The target is Replication factor A protein 3 from Rhizopus.

Target sequence: MTDIPSGKLVLLRDLHKCRKGDTVRITGIWEVQEGFTGILSYEGIEVEVRMDYQADISLNGHLVQCIGEILEEPTFGILRINGRILRNVDMLDMELYEKVTDLVNKTLNQ

Starting nanobody, numbered sequentially along the chain: EVQLVESGGGVVQPGGSLRLSCVASRISLSNHAIAWYRQTPGNQRDWLATILPNGRIRYADSVKGRFTVSRDNAKNTVYLQMNSLRPEDTALYYCRDFNFGYWGQGTLVTVSS

Predicted structure:
Amino acid sequence: MTDIPSGKLVLLRDLHKCRKGDTVRITGIWEVQEGFTGILSYEGIEVEVRMDYQADISLNGHLVQCIGEILEEPTFGILRINGRILRNVDMLDMELYEKVTDLVNKTLNQ
Amino acid sequence: EVQLVESGGGVVQPGGSLRLSCVASRISLSNHAIAWYRQTPGNQRDWLATILPNGRIRYADSVKGRFTVSRDNAKNTVYLQMNSLRPEDTALYYCRDFNFGYWGQGTLVTVSS
């Protein structure tokens, strides 16, 4: 194995293009659900994220970046991620972030 | 218990305007991520706009330029100003607070000629 997956920058609206097992870095508004599960939401797109630990309750309602692995092939608006890292990114300029993400993905897919 | 209440819905002619309010009890909405959605019978709720914790605002393409979100911390209220209304804007409108995971009960907007 010469490749170690790094988290691919992916906008929530583009997760349907990813495959089970992909490691992704995604960004959205975090809401804790129950158990170790939470939801990332952005612009009406929701993704279920399962953590191995209780996420910090102070992240609720904040813009959060998650690094994790896609657990299931995408279906209608229901996506599941095995999350490893959550980070508050409230100061992130989402318009700029989206432009940079699109540019990076275009470059890496050549 | 925390509740979100939408108001300001009503009947308006095409081209008209309405301002919806979302007010919370027992919590401050200051710096909360708040979104507006709408729903027609038999359909899922459609996202319209979000005001983020840092104050920046995102709009769905279908309402960009016609709808404006604002926040008045003194009144603990988030507004949706709707201009140039069209019959397809007829729906039940909801606000959603992401910090506590609450939805309002909705306010009905009807646009008819």

All structures are computed, and each effect comes from comparing predicted interfaces rather than from measurement.

After the first step, P53A in CDR2 and N99K in CDR3, the binder is predicted to gain affinity over the starting design. Binder position 53 trades packing against target D90 for H62, and position 99 moves from target G61 to N60. CDR1 also engages: binder H32 rests on G61, the N31 backbone hydrogen bonds to H62, and A33 pairs backbone to backbone with G61, although F98 loses target E31. Removing the rigid proline may let the loops settle against this strand, but neither mutation is tested alone. Both enter the working design.

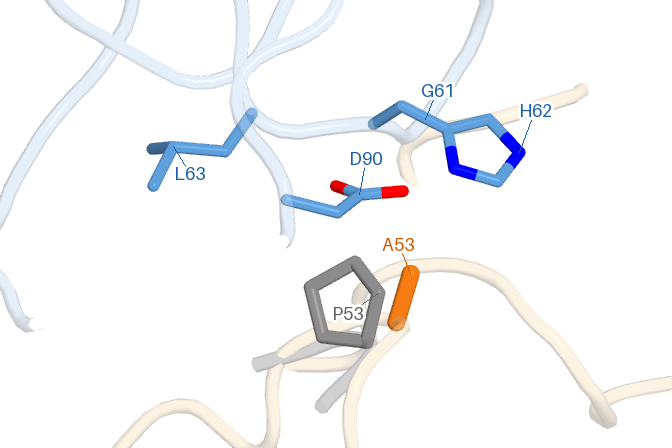
P53A near target G61, H62, L63 and D90, with the old side chain gray, the new one orange and target residues blue. The close-ups each come from a single predicted structure, whose polar contacts are dashed; the text goes by what most predictions agree on, which may be fewer bonds.

The complex between the target and the N31L/A33V variant is predicted to hold far less tightly than that of the working design. These CDR1 mutations remove the backbone hydrogen bonds to target H62 and G61. Binder V33 still reaches target I29, but H32, L52 and A53 lose their packing, and gains elsewhere do not compensate. A branched valine may hold the backbone away from G61, though L31 could also be responsible.

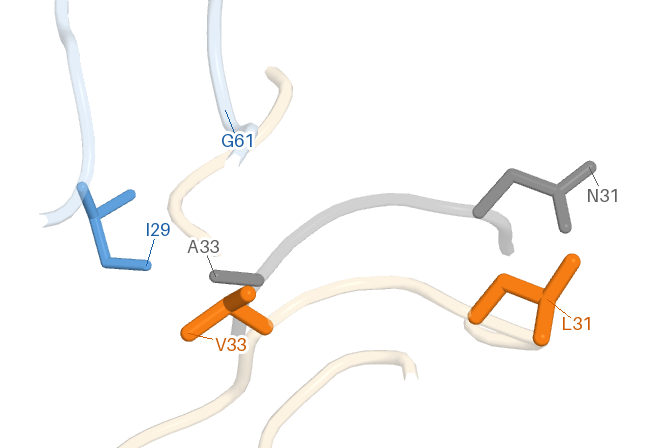
N31L and A33V, with target I29 and G61.

In CDR1 of the binder, N31Q with H32R is predicted to weaken binding greatly. The original residues hydrogen bond to target H62 and lie against G61, whereas the variant cannot be placed reliably. Longer side chains may fit poorly where the main chains approach so closely.

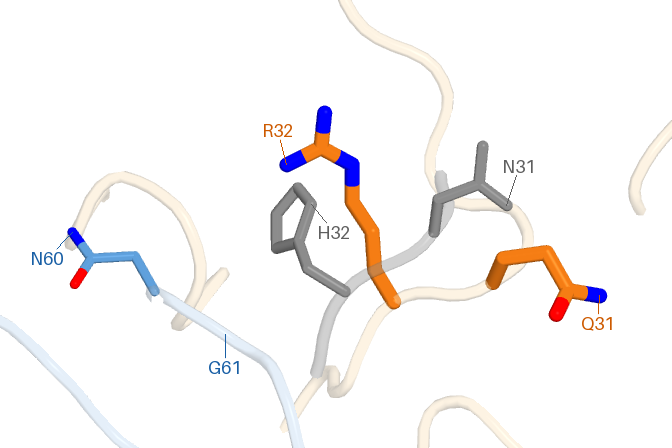
N31Q and H32R beside target N60 and G61.

Next to the working design, the CDR3 variant R96Y/F98V is expected to bind far worse. Binder R96 forms salt bridges with target E31 and E46, and F98 covers I29 and S41. Tyrosine lacks the charge and valine has less reach, either of which could explain why no dependable binding mode emerges.

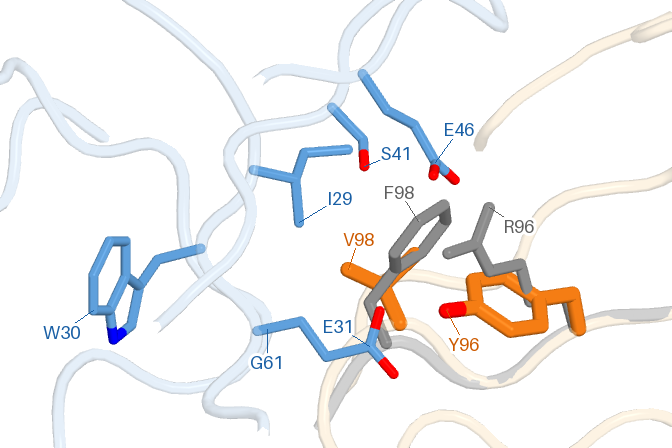
R96Y and F98V laid onto the earlier pose, with target I29, W30, E31, S41, E46 and G61.

If N54D and R58Y are introduced in CDR2, the predicted verdict is severe impairment. Binder N54 donates a hydrogen bond to the backbone of target D90, while R58 hydrogen bonds to Y42, leans on E95 and forms salt bridges with E43 and E98. The variant's position is uncertain. Aspartate has no side-chain donor and tyrosine no positive charge, so both plausibly suit this acidic surface poorly.

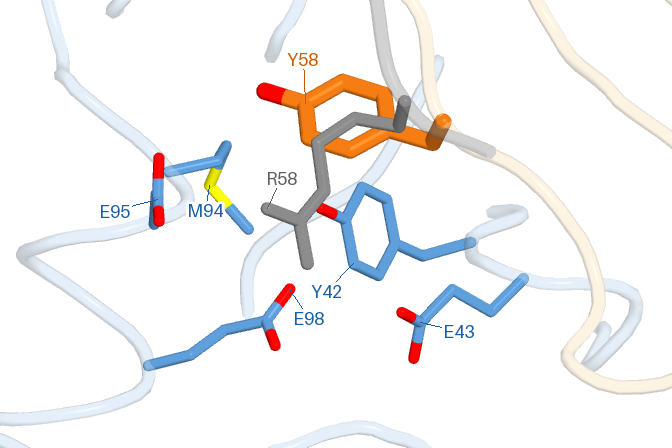
R58Y among target Y42, E43, M94, E95 and E98.

Checked computationally, A53K with R96S looks like a major downgrade. Binder A53 no longer meets target H62 once it becomes lysine, and serine at 96 gives up the salt bridges to E31 and E46. Neither new residue finds a lasting partner, and the nanobody docks differently. This is consistent with R96 fixing the orientation, although the long lysine may contribute.

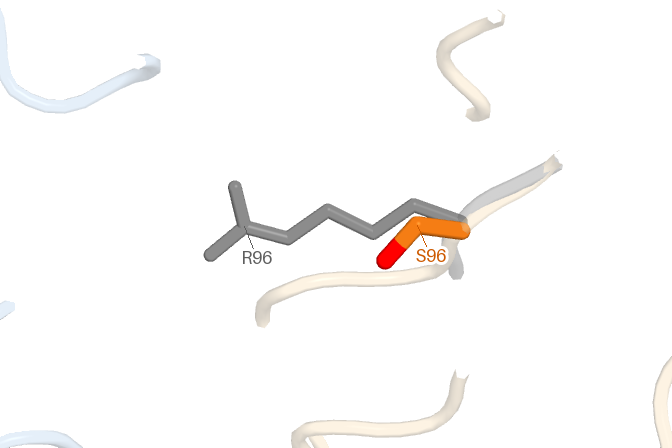
R96S, with the old binder laid onto the new pose and no target residue close enough to be drawn.

After H32Y and I34S in CDR1, the binder is expected to show about the same affinity as the working design. Binder Y32 keeps the contact with target G61 and extends to H62, while position 34 makes no persistent contact as either residue. Binder N31 loses its hydrogen bond to H62, but the backbones of F98 and K99 gain bonds to target G61 and N60. These changes appear to cancel, and the mutations are not retained.

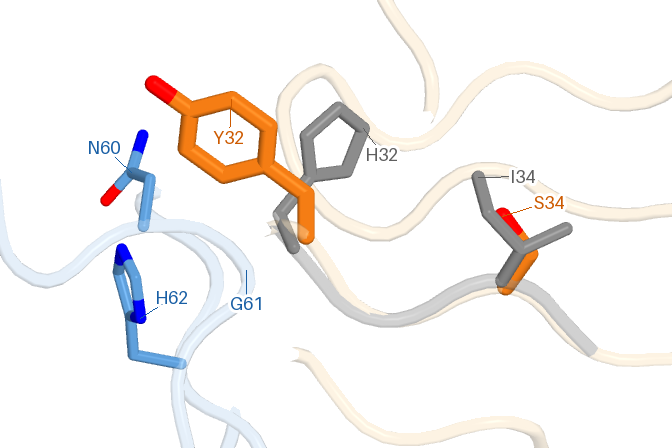
H32Y and I34S, with target N60, G61 and H62.

The complex with the A33M/R58Y variant is modelled as much less tight than that of the working design. Binder M33 touches target I29 and S41 but lacks the backbone bond to G61. In a changed binding mode, binder Y58 lies on target E31, N60 and G61, hydrogen bonding to E31, and has left Y42, E43 and E98. New contacts apparently need not make up for the ones they displace.

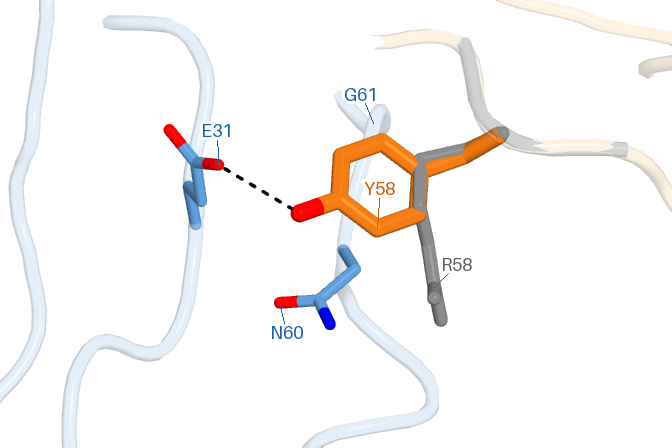
R58Y with target E31, N60 and G61, the old binder laid onto the new pose.

R58Q in CDR2 of the binder, together with K99L in CDR3, is predicted to weaken binding. Binder Q58 preserves the hydrogen bond and packing with target Y42 but loses E95 and the salt bridges to E43 and E98. Binder L99 touches target N60 just as lysine does. The contacts therefore point to the missing charge at 58 as the likelier cost, though it is not isolated.

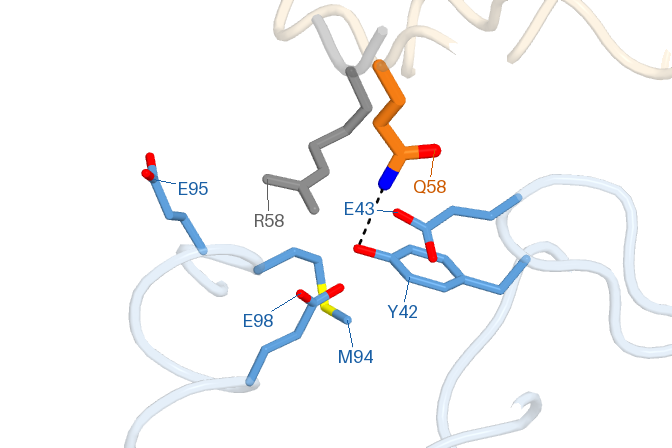
R58Q beside target Y42, E43, M94, E95 and E98.

Next to the working design, the CDR2 variant T50E/R58I is predicted to bind much worse, and its placement is unresolved. Binder T50 only grazes target I29, so glutamate there could bring a charge up against a nonpolar side chain. Isoleucine at 58 can reproduce neither the hydrogen bond to target Y42 nor the salt bridges to E43 and E98.

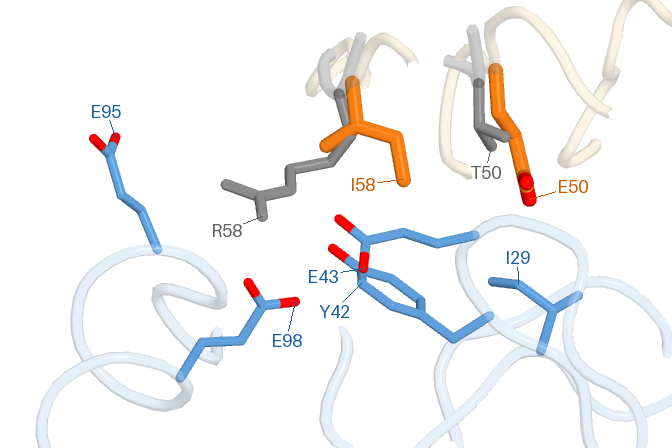
T50E and R58I, with target I29, Y42, E43, E95 and E98.

If L52F in CDR2 and F98R in CDR3 are introduced, the computed verdict is a large impairment. Binder L52 and F98 both rest on target I29, forming a hydrophobic patch. The variant yields no trustworthy arrangement, perhaps because phenylalanine crowds the patch from one side or arginine brings charge into it from the other.

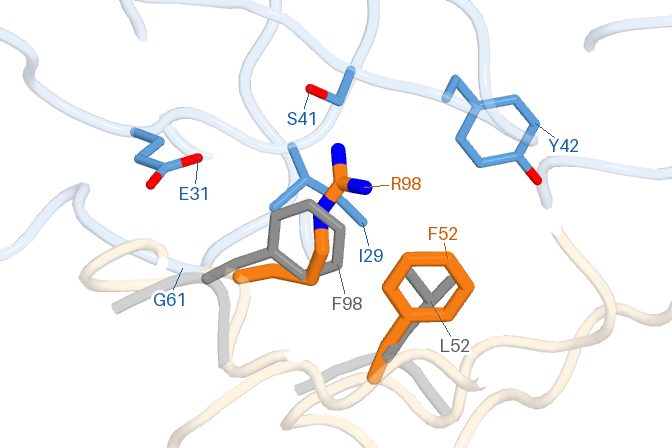
L52F and F98R laid onto the earlier pose, with target I29, E31, S41, Y42 and G61.

Checked in silico, A33V with F98L looks like a steep downgrade. Both binder positions contact target I29 in the working design, and both stay hydrophobic, yet the variant has no well-defined fit. Shape thus seems to matter as well as hydrophobicity: valine adds bulk beside the backbone bond to target G61, and leucine lacks the flat ring that spans I29 and S41.

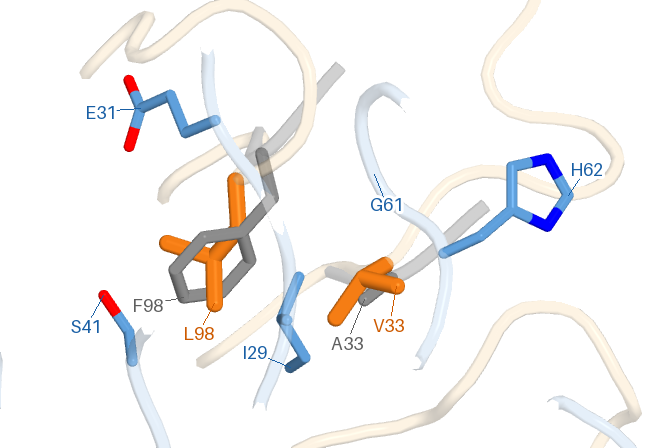
A33V and F98L laid onto the earlier pose, with target I29, E31, S41, G61 and H62.

After A53M and F98Y, the binder is predicted to show a large loss in affinity relative to the working design. Binder M53 keeps target H62 and adds D90, while Y98 keeps I29 but no longer touches S41. Such modest contact changes do not explain the size of the loss.

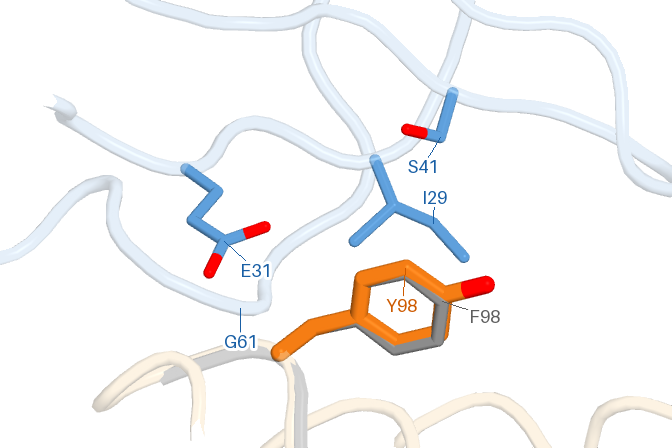
F98Y near target I29, E31, S41 and G61.

The complex with the CDR2 variant R56G/R58K is predicted to hold more tightly than that of the working design. Binder G56 gives up the packing and salt bridge with target D93. Binder K58 retains the salt bridges to target E43 and E98 and packs against Y42 and E43, though it loses the Y42 hydrogen bond and sits near the like-charged R13. Binder N54 gains a hydrogen bond to the backbone of target L92. Glycine may let the loop settle closer, but the two effects cannot be separated. Both mutations are carried forward.

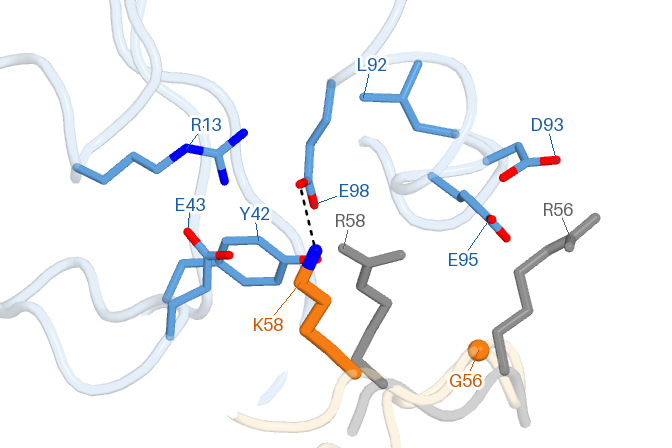
R56G and R58K, with target R13, Y42, E43, L92, D93, E95 and E98.

In CDR2 of the binder, N54D with K58D is expected to weaken binding sharply relative to the updated working design. Binder N54 bonds to the backbones of target D90 and L92, and K58 pairs with E43 and E98. The variant cannot be docked with any certainty, probably because both aspartates would face acidic residues, even with target R13 nearby.

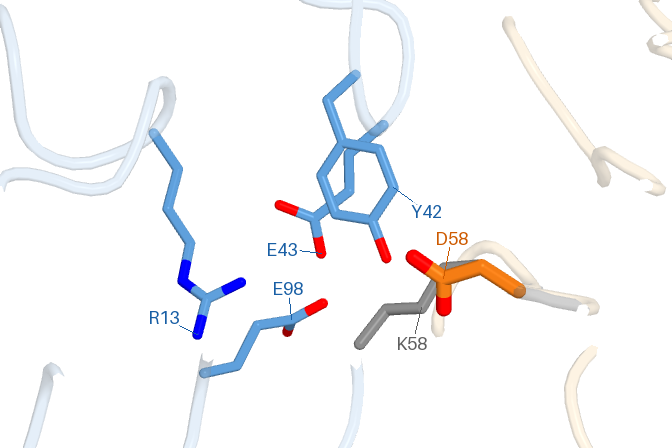
K58D laid onto the earlier pose, with target R13, Y42, E43 and E98.

Next to the working design, the A33M/F98N variant is computed to bind far worse, with no reliable orientation. Binder A33 and F98 both lie against target I29. Methionine may be too large to preserve the backbone pairing with target G61, and asparagine replaces a broad nonpolar ring with a small polar group.

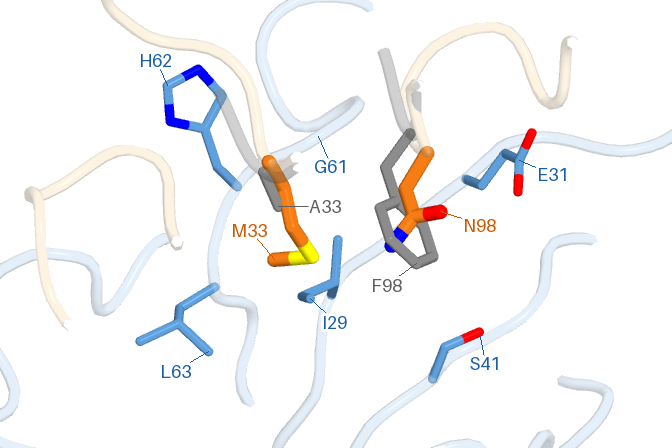
A33M and F98N laid onto the earlier pose, with target I29, E31, S41, G61, H62 and L63.

The best design overall carries P53A, R56G, R58K and N99K. It is predicted to bind far better than the starting nanobody, with a confidently modelled interface.

Final sequence: EVQLVESGGGVVQPGGSLRLSCVASRISLSNHAIAWYRQTPGNQRDWLATILANGGIKYADSVKGRFTVSRDNAKNTVYLQMNSLRPEDTALYYCRDFKFGYWGQGTLVTVSS

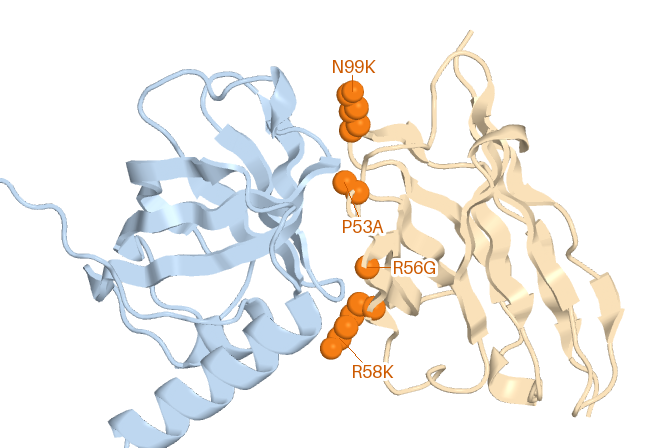
The final complex, with the target pale blue, the binder pale orange and side chains that differ from the start as orange spheres.

The predictions favor a binder that covers target I29 with closely fitted nonpolar residues, here A33, L52 and F98, and brings its CDR1 backbone against target G61 and H62. They favor positive charge on either side: arginine at binder 96 for target E31 and E46, and lysine or arginine at 58 for E43 and E98. Binder N54 supplies a neutral donor for the target backbone at D90 and L92, and framework W47 rests on target E43 and G44. The preferred design also has small residues at 53 and 56 and lysine at 99, so the salt bridge to target D93 appears dispensable, while position 32 seems to accept tyrosine as well as histidine.

Because all mutations come in pairs, the cautions are inferences. The predictions disfavor enlarging binder A33 or A53, replacing F98 even conservatively, removing the positive charge at 58 or 96, and placing acidic residues on the contact face of CDR2.